User: The target is a heavy-metal-associated domain-containing protein from Negativicutes, possibly just one domain of it.

Target sequence: MSFIGNFQIPTNTLDLFIRSVDISSYLPGRVRLYSNNLIGNADLEAQIQSQLGSFAEIDSVQTNVTSGSILILYTPERLRQNADLRKVEEYIMTHARRK

Starting design, a 94-residue minibinder: SKRLERKLKVLAVMLRSTIKRDKRKKKEEIKRLSKEEIEVVNAVIRAAKSSLKKVERALKNMGSIPDSPIRKLIGQAARTLLMGLLAYQLIFND

A model of the two together, with the target as the first chain:
């Protein structure tokens, strides 16, 4: 997958990806997603790794094409310094399991 | 560094897209959205606007800013985008 320079606005593979997945669990710094489409799909796995890896400050993206699981690790403490982002994170934490 | 400048430009594009998308979806779905959902969407928009202002200022002053603060800003912007995307999935997807 090319960088955003070849990736025209407004098409954002990450946006389209998020619309097609479920949030399995959320903790500060640790997001687990599920995509049925990822199962057995090495091309989608490569796209996920390429797109999420473009966020250089994401610590780790771990994909599993057997289970459809995607684990994203990042450093959470900077979110606590922004009241708006704390509010968003609290919403995610309380609603991720209900879907 | 030219690599850091490129990342800031990419992040600015993504932040602008987030703001535009969330404003449009809020307007389209205003009758369905709860007060809590509206508040969260507004929080994402504010956080993205604040991050965008910082990214744009950094781009304007690239020659005057050391790399370490710029890498920190890149990380903050990337995490803002991630939080916005997750909130978007929960509020607007379905």

How does the design sit on the target?

Reply: Its third helix supplies most of the interface. Binder Leu81 lies against target Phe55, Leu82 against target Tyr74, and Met83, Leu86 and Leu90 cover a hydrophobic surface including target Ile23, Tyr26, Leu85 and Ile92. The second helix meets target Asp84, Val88 and Tyr91, while Arg21 in the first forms a salt bridge with target Asp15. All structures and verdicts on binding here are computed, not measured.

User: What do the binder edits A78S and Q89A do in round one?

Reply: The pair ranks better and gives the new working design. In the third helix, Ser78 stays against target Phe55 and adds a hydrogen bond to the backbone of target Ala56. Ala89 gives up glutamine's bond to target Val21, but binder Asn93 now bonds to the backbone of target Ile18 and Val21. Either edit could account for the gain.

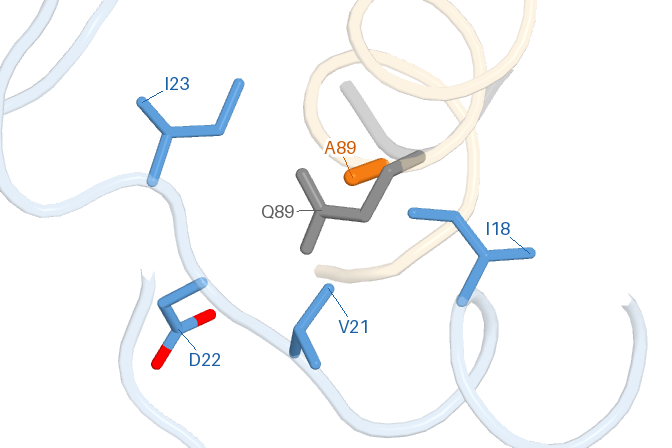
Q89A, with the old side chain gray, the new one orange, and target Ile18, Val21, Asp22 and Ile23 blue. The close-ups each come from a single predicted structure, whose polar contacts are dashed; the discussion ignores those that don't recur across predictions.

User: What about V13L, E36R, Y88L and L90I?

Reply: Together they are predicted to weaken binding, and are dropped. Leu13 in the first helix trades target Ile9 for Phe7, while the other three keep their partners. Binder Val10 loses target Phe7, and binder Asn93 its bond to target Ile18, but no single edit can be blamed.

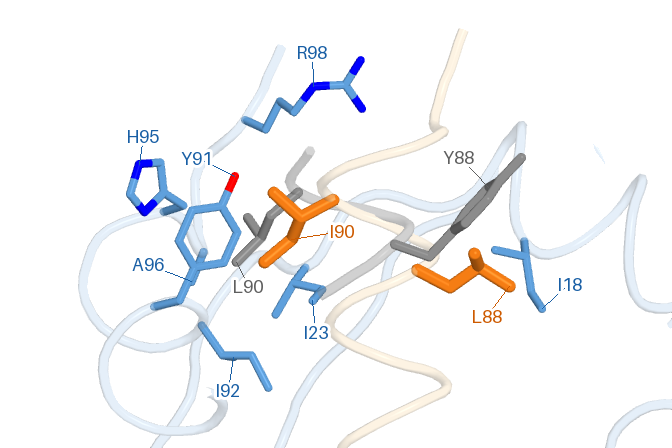
L90I and Y88L beside target Ile18, Ile23, Tyr91, Ile92 and His95.

User: And L90R alone?

Reply: It ranks about the same, so Leu90 stays. Near the end of the third helix, arginine exchanges contacts with target Ile23 and Ile92 for a hydrogen bond to the backbone of His95, and approaches the like-charged target Arg98. Gains and costs may cancel.

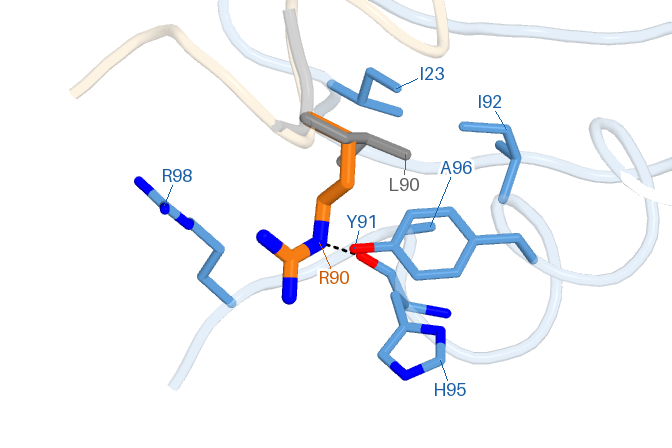
L90R with target Ile23, Tyr91, Ile92, His95 and Arg98.

User: How do R6K, E29Y, S78A and R79L fare?

Reply: They are predicted to be harmless, but are not adopted. Binder positions 6 and 29 hardly engage the target. Ala78 loses the bond to target Ala56, and Leu79 replaces a salt bridge to target Glu77 with contacts to Glu57 and Tyr74, which may compensate.

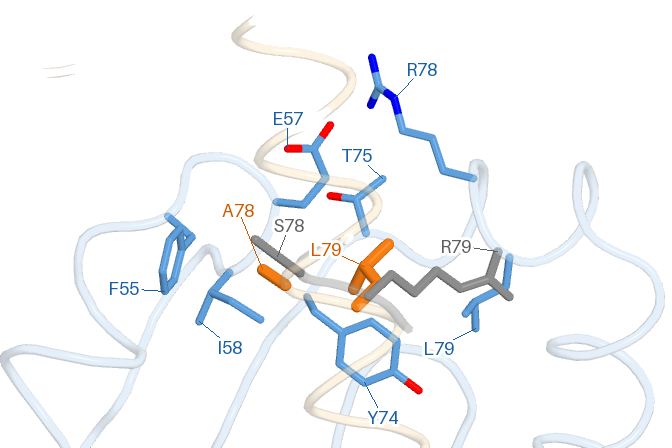
R79L and S78A near target Phe55, Glu57 and Tyr74.

User: What does E36Q do?

Reply: Expected affinity is essentially unchanged, and Glu36 remains. Both side chains rest on target Tyr91 from the second helix, suggesting that this contact does not need a negative charge.

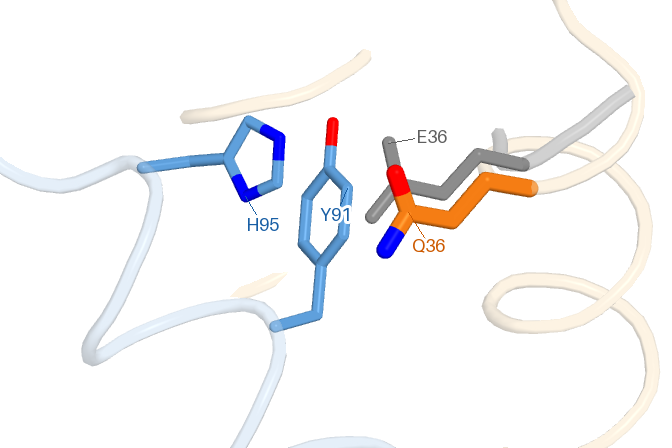
E36Q beside target Tyr91 and His95.

User: Round six has V10M, V13F, Q76K and R79N. What happens?

Reply: The set ranks level with the working design, which stands. The larger first-helix residues still meet target Phe7 and Ile9. In the third helix, Lys76 reaches target Arg78, while Asn79 loses the salt bridge to target Glu77, again suggesting that this bridge is dispensable.

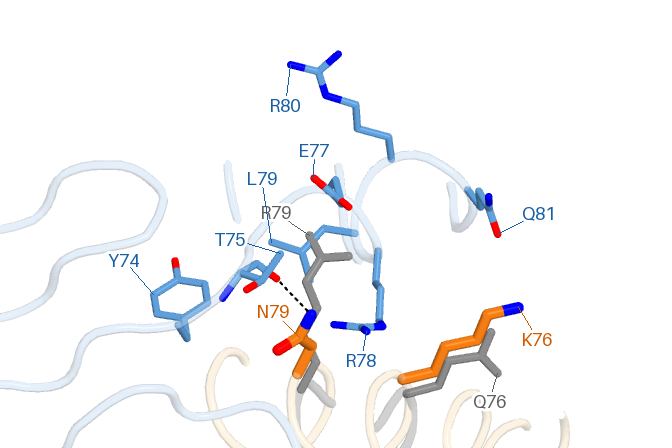
R79N and Q76K near target Tyr74, Glu77 and Arg78.

User: And L81W?

Reply: It is predicted to be harmless, though it is not kept. Tryptophan contacts target Leu52 instead of Phe55, and binder Ser78 loses its bond to target Ala56. One hydrophobic contact may be standing in for another.

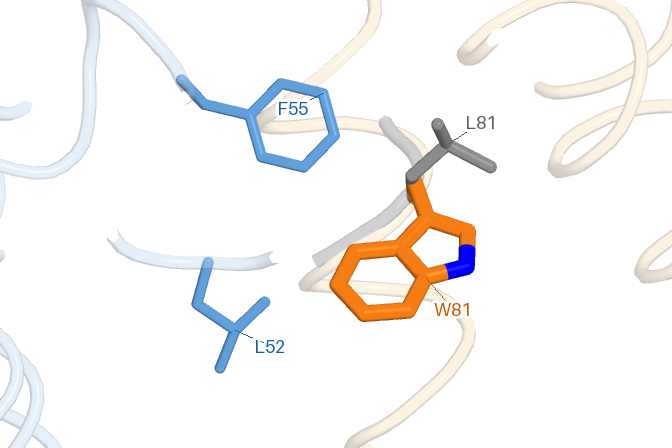
L81W with target Leu52 and Phe55.

User: What about L82K next door?

Reply: This edit is expected to reduce affinity, so Leu82 stays. Lysine still touches target Tyr74 and gains a salt bridge to Glu57, but binder Ser78 loses its backbone bond. Partly burying a charge may cost more than the bridge repays.

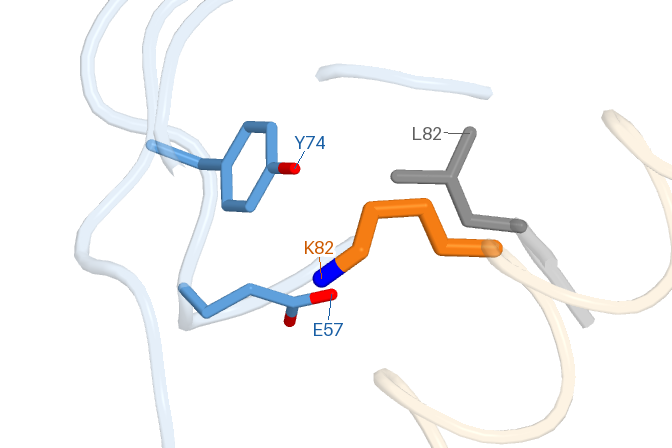
L82K with target Glu57 and Tyr74.

User: How do R6E, E39D, L85M and L90I compare?

Reply: They rank about the same and are set aside. Binder positions 6 and 39 only graze the target. Met85 adds target Leu14 to its Ile18 contact, and Ile90 retains leucine's partners, so the third helix offers much the same hydrophobic face.

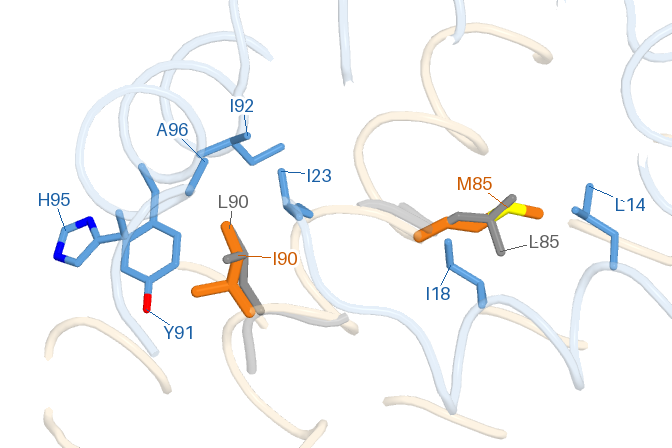
L90I and L85M near target Leu14, Ile18, Ile23, Tyr91 and Ile92.

User: What comes of K72E?

Reply: It is predicted to strengthen binding and joins the working design. Lysine at this third-helix position has no stable partner, whereas glutamate forms a salt bridge with target Arg78. Complementary charge is the likely reason, though the first helix also shifts its contacts, with binder Leu11 reaching target Phe55.

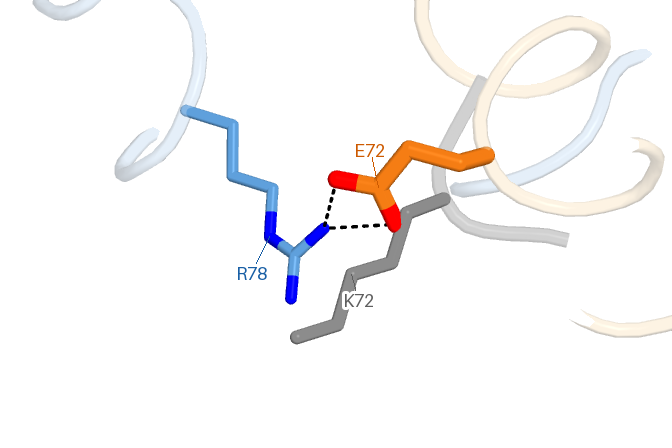
K72E with target Arg78.

User: And M14Q, G75M, L82W and M83L?

Reply: The combination underperforms in silico and is discarded. Met75 gains target Ala56 and Glu57, and Trp82 gains target Val31, Leu52 and Ile72. However, polar Gln14 in the first helix loses target Leu14, Gln51 and Phe55, and Leu83 loses target Leu79. Those losses or crowding could be responsible.

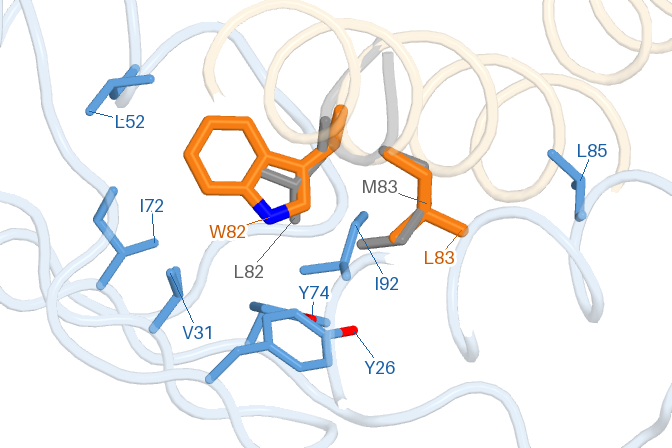
M83L and L82W among target Val31, Leu52, Ile72, Tyr74 and Leu85.

User: What do S17Q and N93D do?

Reply: They rank worse, and neither is kept. Binder position 17 remains peripheral. In the terminal loop, Asn93 donates hydrogen bonds to the backbone of target Ile18 and Val21; aspartate's side chain cannot, and it sits near the negative target Asp22. That makes N93D the likelier cause, though it is not isolated.

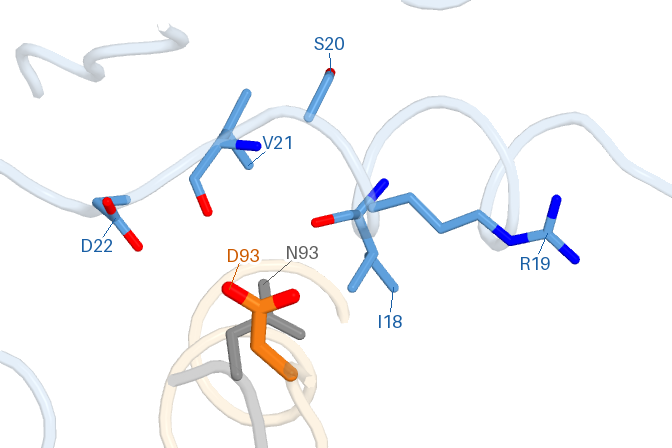
N93D beside target Ile18, Arg19, Val21 and Asp22.

User: How about L81F with A87D?

Reply: The pair is predicted to be harmful and is dropped. Phe81 loses leucine's contact with target Phe55. Asp87 presses a charge against hydrophobic target Val88, which alanine only brushes. Binder Arg21 also loses its salt bridge, and either third-helix edit could contribute.

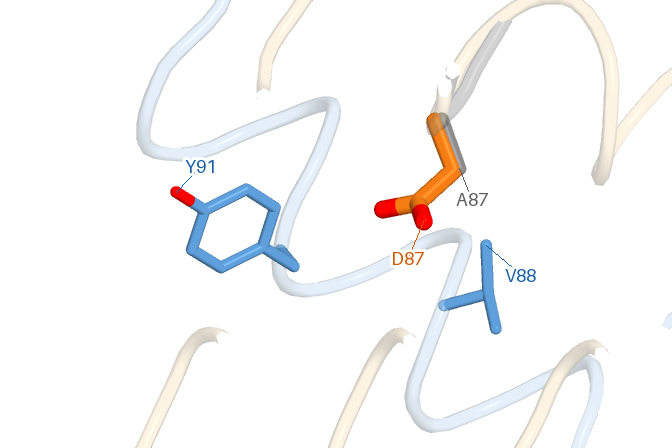
A87D near target Val88 and Tyr91.

User: Round fourteen has V10K, E37D, L90R and D94N. What is the result?

Reply: This set outperforms the working design in silico, and all four edits carry forward. Lys10 reaches target Ser54, where valine has no lasting contact. Asp37 turns a second-helix contact with target Tyr91 into a hydrogen bond. Arg90 bonds to the backbone of target Ile92 and His95 while retaining Ile23, and terminal Asn94 skims target Lys99. L90R alone is neutral on an earlier design, so the credit cannot be assigned to it.

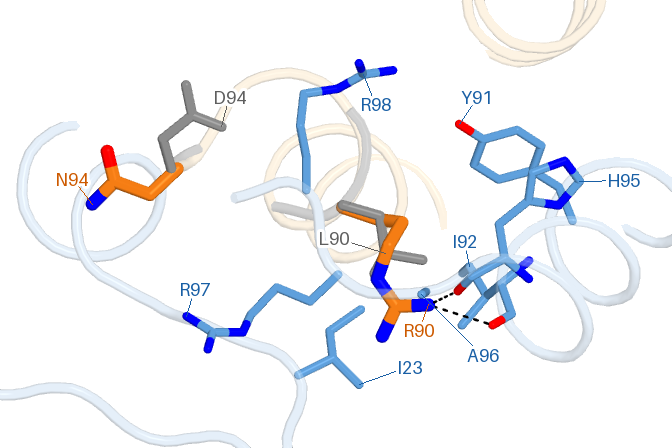
L90R and D94N near target Ile23, Tyr91, Ile92, His95 and Ala96.

User: And V13W?

Reply: Predicted binding hardly changes, so Val13 stays. Tryptophan reaches target Thr11 from the first helix, where valine now has no consistent partner, but that contact appears to add little.

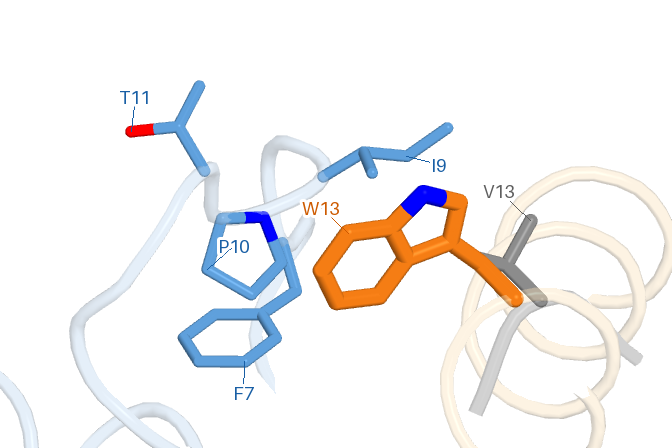
V13W with target Phe7, Ile9, Pro10 and Thr11.

User: What happens with G63P and L81A?

Reply: They rank far worse and are rejected. Ala81 scarcely reaches target Phe55, and binder Glu72 loses its bridge to target Arg78. Position 63 has no steady contact before or after, but proline could distort the binder's second helix. Lost packing and a disturbed fold are both plausible.

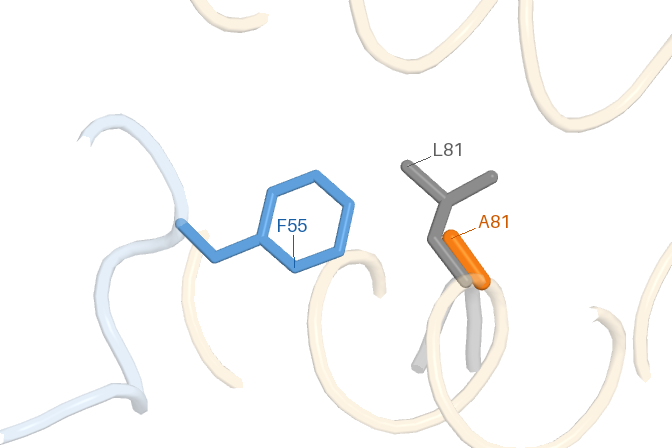
L81A beside target Phe55.

User: What about E72K?

Reply: This reversal is predicted to weaken binding, so Glu72 remains. Restoring lysine removes the salt bridge to target Arg78. Single edits in both directions now support the value of that charge pair.

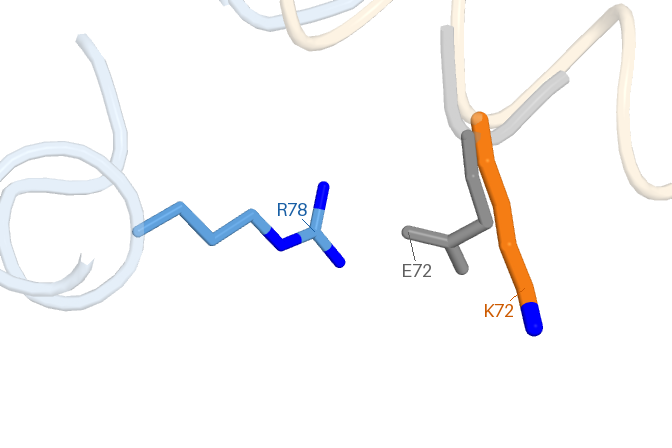
E72K with target Arg78.

User: How do L82Y and L86F fare?

Reply: They are expected to reduce affinity and are not retained. Tyr82 adds target Phe55 and Ile58, while Phe86 keeps target Val31 and gains Ile72 but loses Ile23, Tyr26 and Ile92. The rings may keep the third helix from settling as it does with leucines.

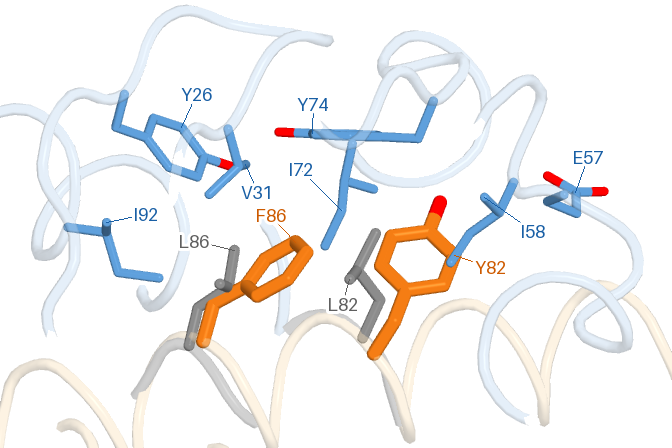
L86F and L82Y among target Tyr26, Val31, Ile58, Ile72 and Tyr74.

User: And L82Y by itself?

Reply: It also ranks worse, leaving the working design unchanged. Tyrosine makes the same added contacts, but binder Met83 again loses target Leu85, and binder Ala89 loses target Ile23. Its bulk may displace neighbours along the helix. L82Y is therefore enough for a predicted loss, while the effect of L86F alone stays unknown.

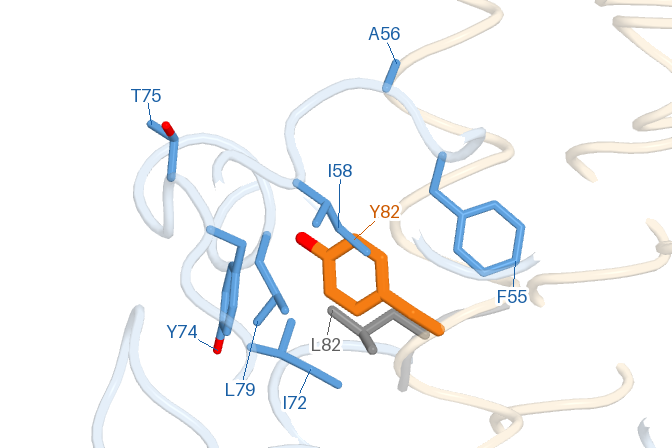
L82Y near target Phe55, Ile58 and Tyr74.

User: Which design is best overall?

Reply: The one from round fourteen, carrying V10K, E37D, K72E, A78S, Q89A, L90R and D94N. It ranks far better than the start, and its interface is predicted with confidence.

Final sequence: SKRLERKLKKLAVMLRSTIKRDKRKKKEEIKRLSKEDIEVVNAVIRAAKSSLKKVERALKNMGSIPDSPIRELIGQASRTLLMGLLAYARIFNN

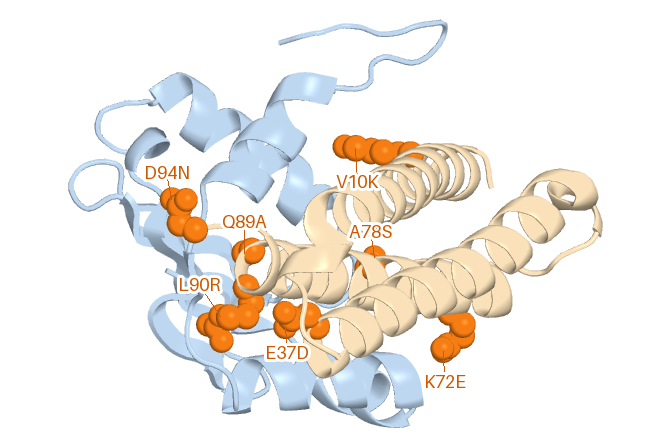
The whole final complex, with the target pale blue, the binder pale orange and side chains that differ from the start as orange spheres.

User: What does this target want from a binder?

Reply: The predictions favor a helix with a largely aliphatic face: binder Leu81 on target Phe55, Leu82 on target Tyr74, Met83 on target Leu79 and Leu85, Leu85 on target Ile18, and Leu86 among target Ile23, Tyr26, Val31 and Ile92. Alongside, binder Val40 covers target Val88 and Tyr91.

Around that core, they favor matched polar partners. The best supported is glutamate at binder position 72, facing target Arg78. Binder Arg21 and Arg46 pair with target Asp15 and Asp84, though no edit tests them. Binder Ser78, Arg90 and Asn93 donate hydrogen bonds to the target backbone, with positions 78 and 90 appearing tolerant of alternatives.

The predictions argue against lysine or tyrosine at binder position 82, even though both add contacts. With less certainty, because the edits come in groups, they also discourage tryptophan at 82, alanine at 81, glutamine at 14, aspartate at 87 or 93, and proline at 63.